# Antibody Fv design against a Leuconostoc transposase IS30-like HTH domain-containing protein

Target sequence: MTSLSSQERTVIQTLLELNYSVRAIARFINRSPATVSVEIHQVTPYKADIAHALALKKRHLRGRHHTH

Starting Fv, numbered sequentially along each chain: VH: EVQLVESGPALVKPTQTLTLTCSFSGFNMATEVLLASWIRQPPGKALEWLALILSRGDNDYITYSSSLKTRLTISKDTSKSQVVLTMTNMDPVDTATYYCARVLSRDRLDSFPLDLWGRGTLVTVSS VL: QPVLTQPPSASGTPGQRVTISCSGSSSNIGAGDVSWYQQVPGTAPKLLIYGNSKRPSGVPDRFSGSKSATSASLAISGLQSEDEADYYCAADGGLDGNPIVFGGGTKLTVL

Predicted complex (target, then binder):
């Protein structure tokens, strides 16, 4: 399972602004609709730079919890 | 009004690289989101999708046909309002009319309908 | 094996209703919207139907589209001689990462 890239998050934001569905966005980037649906609900309204920064922070926190 | 025009060589020899240009008019590629496609059609045969490009500023994302992806490259020239398709190792079976088209960005869409097409350019590949 | 199957030809007389089928699967037609394109010989394709049943501006209401989970249909009522053209369906290609796949096309003859 590969986490979403910054580029993919930018594509998601752009296609949302153009009023494409979660299903169409997922097909464009070749990801599951579930992955895109989870992604777009992390922050409202969706902003790729905020979502990417949040994803990096979550990885850092998970690492701290596991090293504890 | 947005218009698309394809241009490139009418004749290519086998093994050569094809370069095609799609020129946009009535569209500001520097400030607007570009969502466009390349399609080809061999004479007397069906349409075949080649690629989609989504571009905003310096961020380009391209999805290629799975069967042709190793031979296709798309780039954008914002200052010329052009999208450039490069296809390597041309073969007589690649003889086709090549189209560029705009993807419709209205309504809530589960697909990528092509609402504006260029007139097409015929590329013949022969020895 | 084509992903989307259309009859290679169809025919009708002026004033009749003709339907053109597009057969696929739940993974392509069922996964997204179907579009239809009209191509008059010697010209570029023209978008006729998008979103399964929606007409772009300028397309007469005698053209209509519908779909089920595995197939789609284009209907042309009040058939006219200028409707003689090739008709292509297009849909999501399924799992292979091709977001647009065309059917093989149907040549409509007006008798």
């Amino acid at each position: 399972m590969t986490s979403l890239s910054s580029q993919e998050r930018t594509v998601i934001q752009t296609l949302l602004e153009l009023n494409y569905s979660v299903r169409a966005i997922a097909r464009f980037i070749n990801r599951s609709p579930a992955t895109v649906s989870v992604e777009i609900h992390q922050v409202t309204p969706y902003k790729a730079d905020i979502a990417h920064a949040l994803a990096l922070k979550k990885r850092h926190l998970r690492g701290r919890h596991h090293t504890h | 009004e947005v218009q698309l025009v394809e241009s490139g060589p009418a004749l290519v020899k086998p093994t050569q690289t094809l370069t095609l240009t799609c020129s946009f008019s009535g569209f500001n590629m520097a400030t607007e989101v570009l969502l466009a496609s390349w399609i080809r059609q061999p004479p007397g045969k069906a349409l075949e999708w080649l690629a989609l490009i989504l571009s905003r500023g310096d961020n380009d994302y391209i999805t290629y046909s799975s069967s042709l992806k190793t031979r296709l490259t798309i780039s954008k020239d914002t200052s010329k309002s052009q999208v450039v398709l490069t296809m390597t190792n041309m073969d007589p079976v690649d003889t086709a009319t090549y189209y560029c088209a705009r993807v419709l960005s209205r309504d809530r869409l589960d697909s990528f309908p092509l609402d504006l097409w260029g007139r097409g350019t015929l590329v013949t590949v022969s020895s | 094996q084509p992903v989307l199957t259309q009859p290679p030809s169809a025919s009708g007389t002026p004033g009749q209703r003709v339907t053109i089928s597009c057969s696929g699967s739940s993974s392509n037609i069922g996964a997204g919207d179907v579009s239809w394109y009209q191509q008059v010989p010697g010209t570029a394709p023209k978008l006729l139907i998008y979103g399964n049943s929606k007409r772009p501006s300028g397309v007469p209401d005698r053209f209509s589209g519908s779909k089920s989970a595995t197939s789609a249909s284009l209907a042309i009522s009040g058939l006219q001689s200028e409707d003689e053209a090739d008709y292509y369906c297009a849909a999501d290609g399924g799992l292979d990462g091709n977001p647009i796949v065309f059917g093989g096309g149907t040549k409509l003859t007006v008798l």

All structures and effects on binding are computed estimates, untested by experiment.

Round 1. The mutations are heavy-chain L104→M (CDR-H3) and light-chain P99→G (CDR-L3). The L104 backbone hydrogen-bonds to target Y20, and P99 grazes target R27. In this model, the pair appears to leave binding about the same, so the parent sequence stays. M104 keeps the bond, which needs no particular side chain, and G99 gives up only a marginal contact.

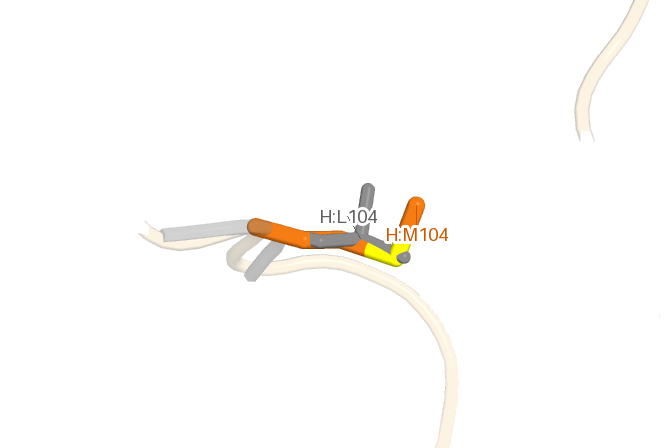
Heavy-chain L104→M, old side chain gray and new orange, with no target residue (otherwise blue) close enough to draw. The close-ups each come from a single predicted structure, whose polar contacts are dashed; a bond that most other predictions lack is treated as absent in the text.

Round 2. In CDR-H2, heavy-chain R56→N accompanies Y61→I. R56 hydrogen-bonds to target T14 and forms a salt bridge with E17, while Y61 lies against target Q7, V11, F28 and I29. The variant is predicted to bind more loosely and is dropped. Neutral N56 keeps only the hydrogen bond, and the smaller I61 misses I29. Either loss could be responsible.

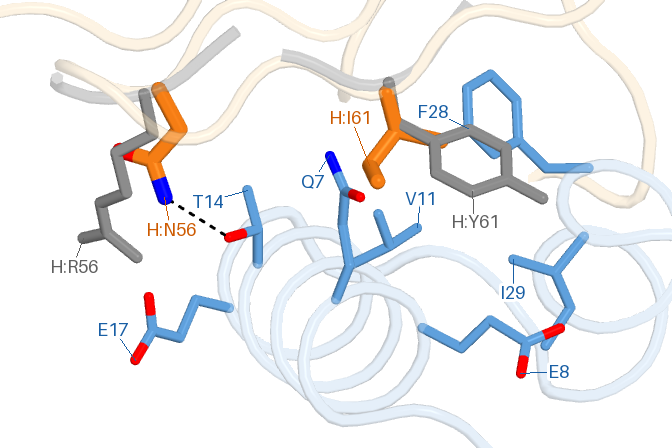
Heavy-chain Y61→I and R56→N with target Q7, E8, V11, T14, E17, F28 and I29.

Round 3. Heavy-chain S105→R (CDR-H3) comes with light-chain G97→N (CDR-L3). S105 rests against target L18 and Y20, and G97 brushes target R27. The predicted affinity exceeds that of the parent sequence, and both mutations are carried forward. R105 only skims its neighbors, but N97 hydrogen-bonds to R27 and light-chain P99 settles against it. Better engagement of R27 may explain the gain.

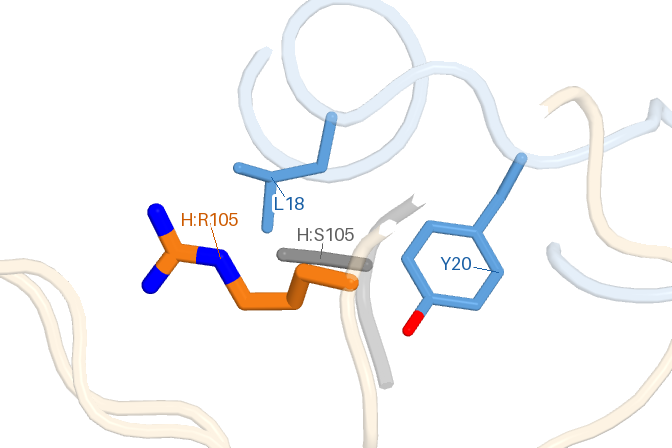
Heavy-chain S105→R with target L18 and Y20.

Round 4. Heavy-chain R56→T removes the partner of target T14 and E17, and heavy-chain D110→E lengthens a CDR-H3 residue hydrogen-bonded to target S21. The pair counts as a loss for modeled binding and is set aside. E110 keeps its bond, whereas T56 hardly reaches T14 and loses the salt bridge, making it the likelier cause.

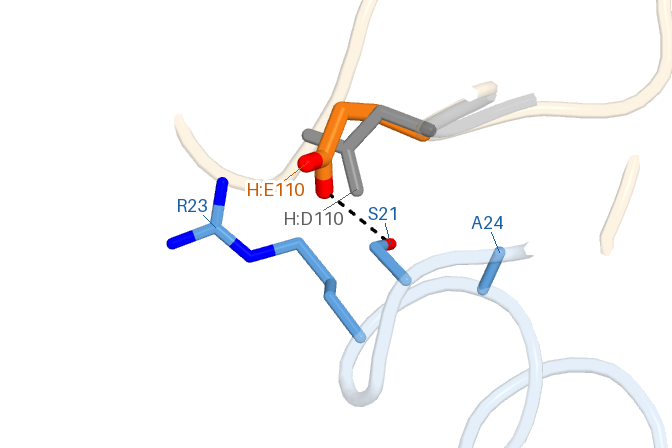
Heavy-chain D110→E with target S21, R23 and A24.

Round 5. Heavy-chain L104→Y and F112→R both alter CDR-H3. L104 bonds to target Y20 through its backbone, and F112 sits against target Y20, A24 and F28. In this model, the pair appears to weaken binding, and it is not kept. Y104 has no stable contact and R112 retains only F28. A charged side chain probably suits this hydrophobic patch poorly.

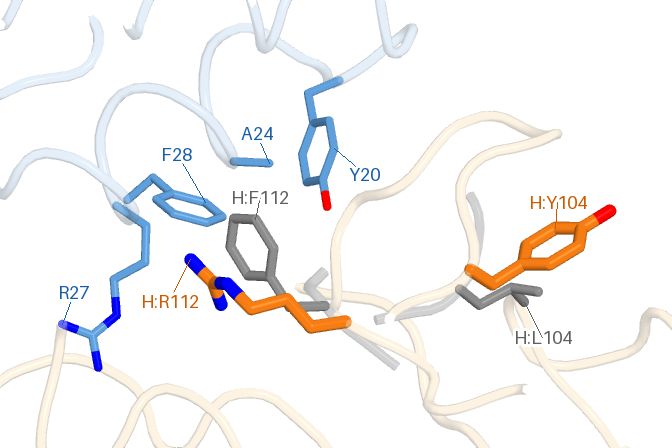
Heavy-chain F112→R and L104→Y with target Y20, A24, R27 and F28.

Round 6. Heavy-chain N59→D (CDR-H2) joins light-chain P99→L. N59 touches target T10, and P99 touches target R27. The variant is predicted to bind more tightly and becomes the parent sequence. D59 still meets T10, while L99 reaches target F28 as well as R27, plausibly extending the hydrophobic interface. Light-chain D33 also gains a salt bridge to target R23, although the N97 side-chain bond to R27 is lost. Neither mutation can be credited alone.

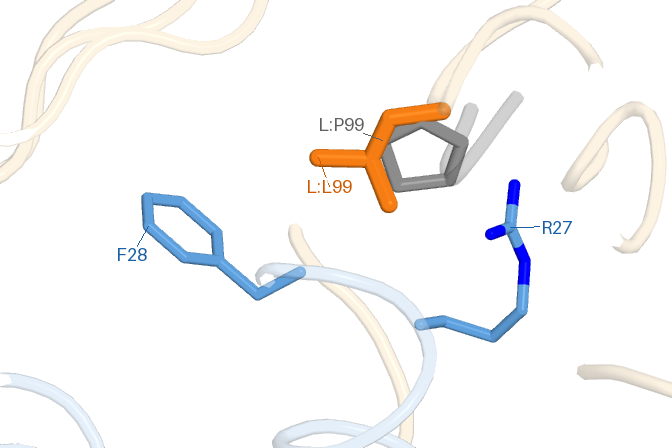
Light-chain P99→L with target R27 and F28.

Round 7. Heavy-chain L35→A (CDR-H1) and L109→A (CDR-H3) shorten two leucines. L35 contacts target Y20 and F28, while L109 contacts Y20 and pairs backbone to backbone with target S21. The computed affinity trails the parent sequence's by a wide margin, and both are discarded. A109 preserves its contacts but A35 loses hold of the target, suggesting a gap beside the aromatic rings.

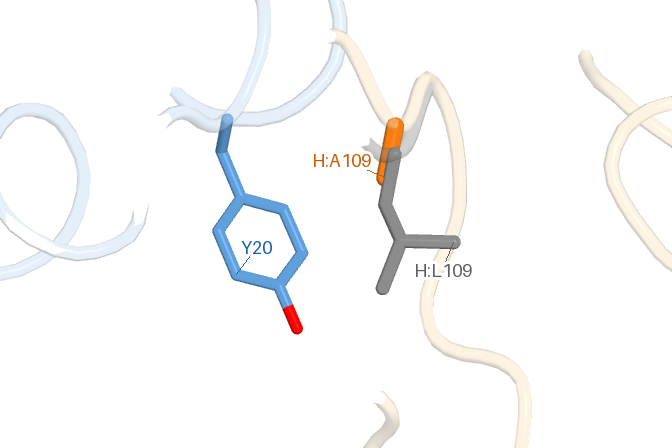
Heavy-chain L109→A with target Y20.

Round 8. Heavy-chain F112→L changes the ring against target Y20, A24 and F28, and light-chain D33→Y (CDR-L1) changes the salt-bridge partner of target R23. This is a large loss for predicted binding, so the parent sequence stands. L112 reaches only Y20, Y33 offers R23 just a hydrogen bond, and light-chain D92 loses its salt bridge to target R27. Reduced packing and charge pairing probably both matter.

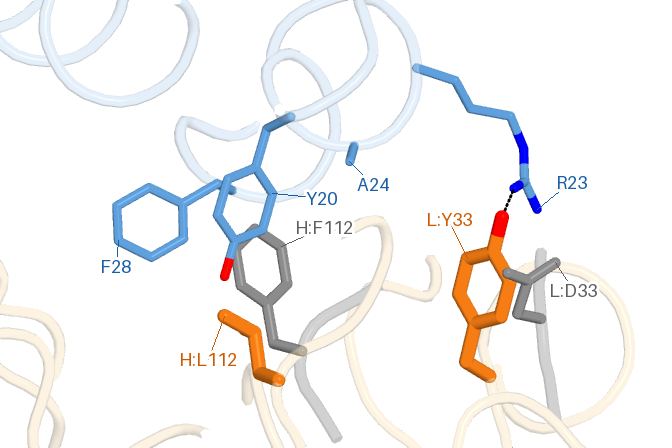
Heavy-chain F112→L and light-chain D33→Y with target Y20, R23, A24 and F28.

Round 9. The mutations are heavy-chain D60→S (CDR-H2) and light-chain L95→E (CDR-L3). The D60 backbone bonds to target Q7, and L95 lies along target loop residues N30 and R31. In this model, binding appears no better or worse, and the parent sequence is retained. S60 keeps the backbone bond. E95 loses the loop contacts and light-chain D33 its salt bridge, so these may be dispensable here.

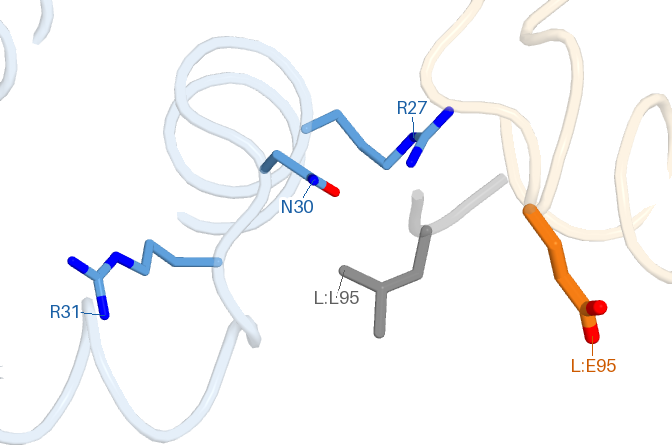
Light-chain L95→E with target R27, N30 and R31.

Round 10. Heavy-chain R56→H is paired with heavy-chain L104→A. R56 engages target T14 and E17, while L104 now only grazes target Y20. Binding is predicted to loosen, and the pair is dropped. A104 still grazes Y20, and H56 holds T14 but not E17. Every replacement so far at position 56 loses this salt bridge, which points to a need for length and positive charge.

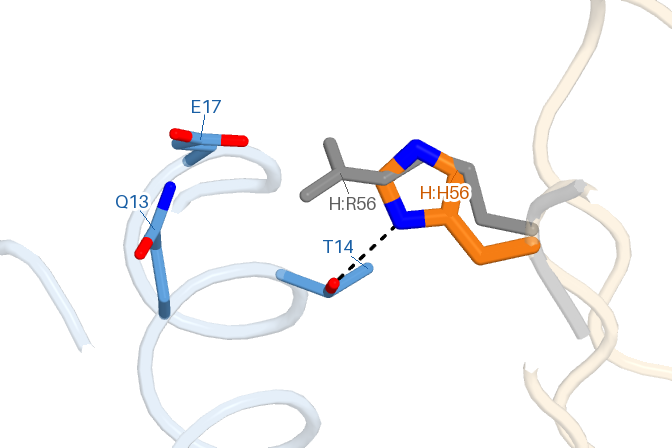
Heavy-chain R56→H with target Q13, T14 and E17.

Round 11. Light-chain G32→Q (CDR-L1) accompanies light-chain L99→F. G32 brushes target R23, and L99 sits against target R27 and F28. The modeled affinity falls below that of the parent sequence, which stays. Q32 makes only glancing contacts. F99 keeps both partners, but heavy-chain L35 loses target F28 and Y61 loses target I29, so the larger ring may crowd the patch.

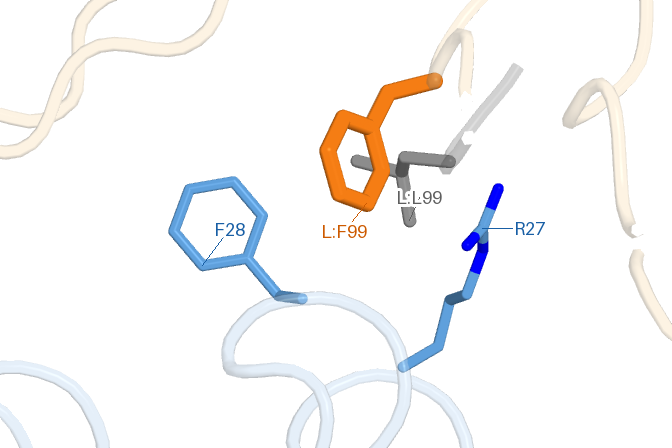
Light-chain L99→F with target R27 and F28.

Round 12. Heavy-chain N28→S (CDR-H1) alters a residue with no stable contact, and heavy-chain S111→T (CDR-H3) one that skims target Y20 and A24. The pair is a predicted loss for binding and is not kept. Contacts at both positions are unchanged and do not explain the result, though light-chain contacts with target R23 and N30 disappear.

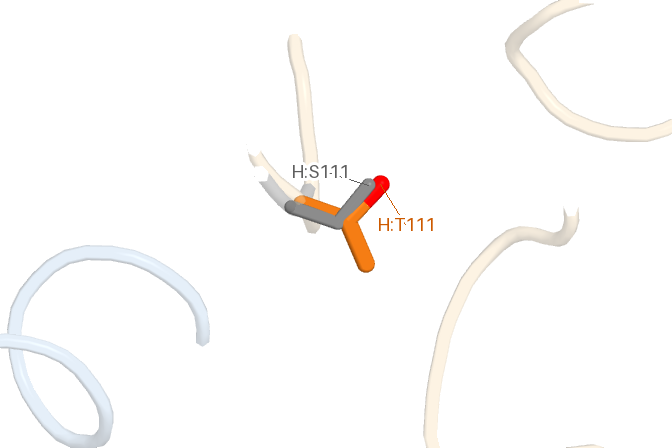
Heavy-chain S111→T, with no target residue close enough to draw.

Round 13. Heavy-chain R108→Y and S111→Y put rings into CDR-H3. R108 grazes target N19, and S111 skims target Y20 and A24. In this model, the pair appears to worsen binding, and it is set aside. Y108 gains a backbone bond to N19 and contact with target S21, while Y111 adds nothing. Light-chain L95 and D96 release target N30, but the cause of the decline is unclear.

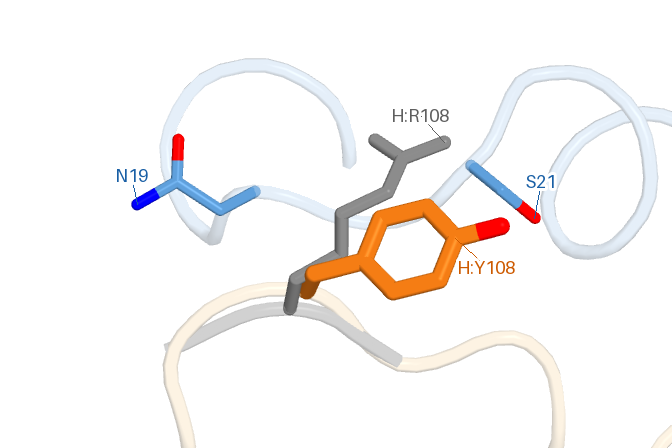
Heavy-chain R108→Y with target N19 and S21.

Round 14. Heavy-chain L54→W (CDR-H2) comes with heavy-chain L109→Q. L54 nestles among target V11, T14, L15 and F28, and L109 meets target Y20 and S21. The variant is expected to bind more loosely and is discarded. Q109 keeps its contacts and adds a backbone bond to target N19. W54 trades L15 for T10 and heavy-chain R56 loses target E17, suggesting that tryptophan is too bulky here.

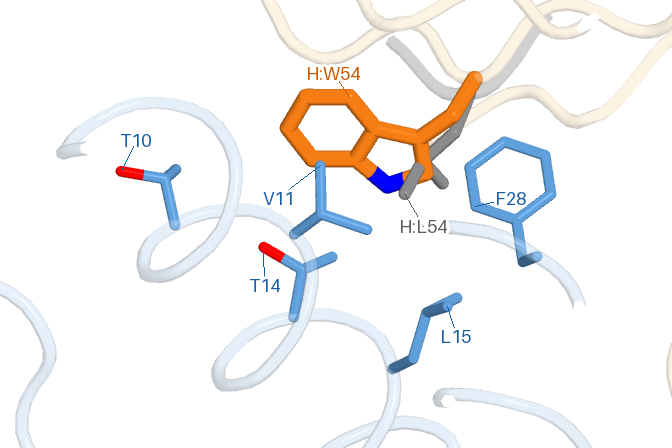
Heavy-chain L54→W with target T10, V11, T14, L15 and F28.

Round 15. Heavy-chain Y61→F removes a hydroxyl from the ring against target Q7, V11, F28 and I29. Heavy-chain D110→F replaces the acid that bonds to target S21 and pairs with R23. The predicted affinity is far below that of the parent sequence, and both are dropped. The complex cannot be modeled reliably, so the new contacts are unknown. Losing the acid is the more drastic chemical change and a possible cause.

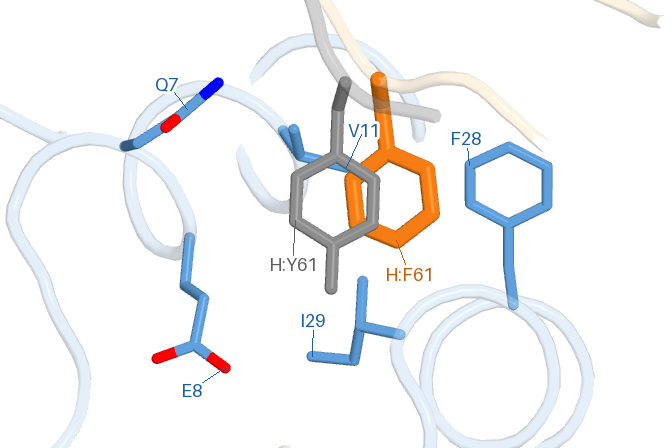
Heavy-chain Y61→F with target Q7, E8, V11, F28 and I29.

Round 16. Heavy-chain D107→Y (CDR-H3) joins light-chain D33→W. D107 brushes target N19, and D33 pairs with target R23. The pair is a loss for computed binding and is not kept. Y107 settles against N19, but W33 has no stable contact and heavy-chain L35 loses target Y20 and F28. The new peripheral contact probably cannot offset the disturbed core.

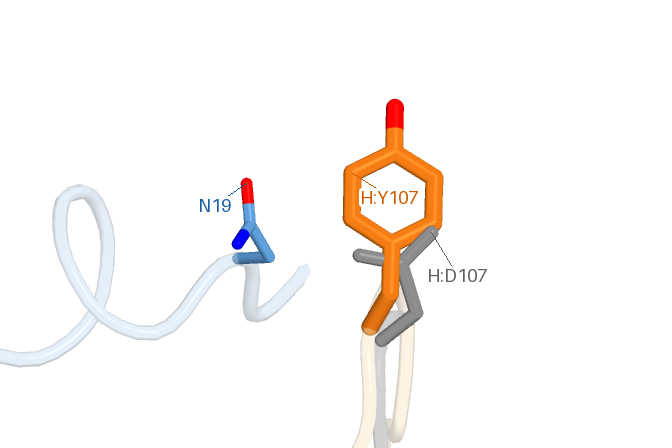
Heavy-chain D107→Y with target N19.

The best design comes from round 6 and carries heavy-chain N59→D and S105→R with light-chain G97→N and P99→L. It is predicted to bind better than the start, with moderate confidence in the modeled interface.

Final sequence: VH: EVQLVESGPALVKPTQTLTLTCSFSGFNMATEVLLASWIRQPPGKALEWLALILSRGDDDYITYSSSLKTRLTISKDTSKSQVVLTMTNMDPVDTATYYCARVLRRDRLDSFPLDLWGRGTLVTVSS VL: QPVLTQPPSASGTPGQRVTISCSGSSSNIGAGDVSWYQQVPGTAPKLLIYGNSKRPSGVPDRFSGSKSATSASLAISGLQSEDEADYYCAADGGLDNNLIVFGGGTKLTVL

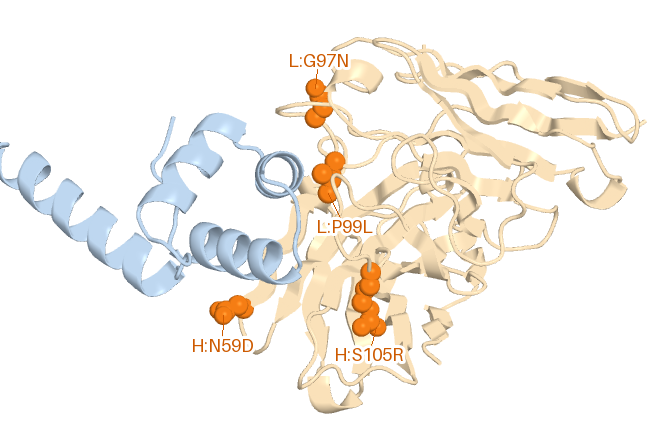
The final complex, target pale blue and binder pale orange, with side chains that differ from the start as orange spheres.

The predictions favor close hydrophobic packing on target Y20 and F28 and the neighboring helical residues V11, T14, L15 and A24. Heavy-chain F112 and Y61 supply rings, while heavy-chain L35 and L54 and light-chain L99 supply leucine-sized side chains. Around this core, the models favor complementary charges: heavy-chain R56 for target E17, heavy-chain D110 and light-chain D33 for target R23, and light-chain D92 for target R27. Backbone bonds from heavy-chain positions 60 and 109 survive substitution.

Since mutations come in pairs, preferences at single positions remain inferences. The predictions argue against shrinking heavy-chain L35 or F112, putting charge in the hydrophobic patch, enlarging heavy-chain L54 or light-chain L99, and replacing the salt-bridging residues with neutral ones.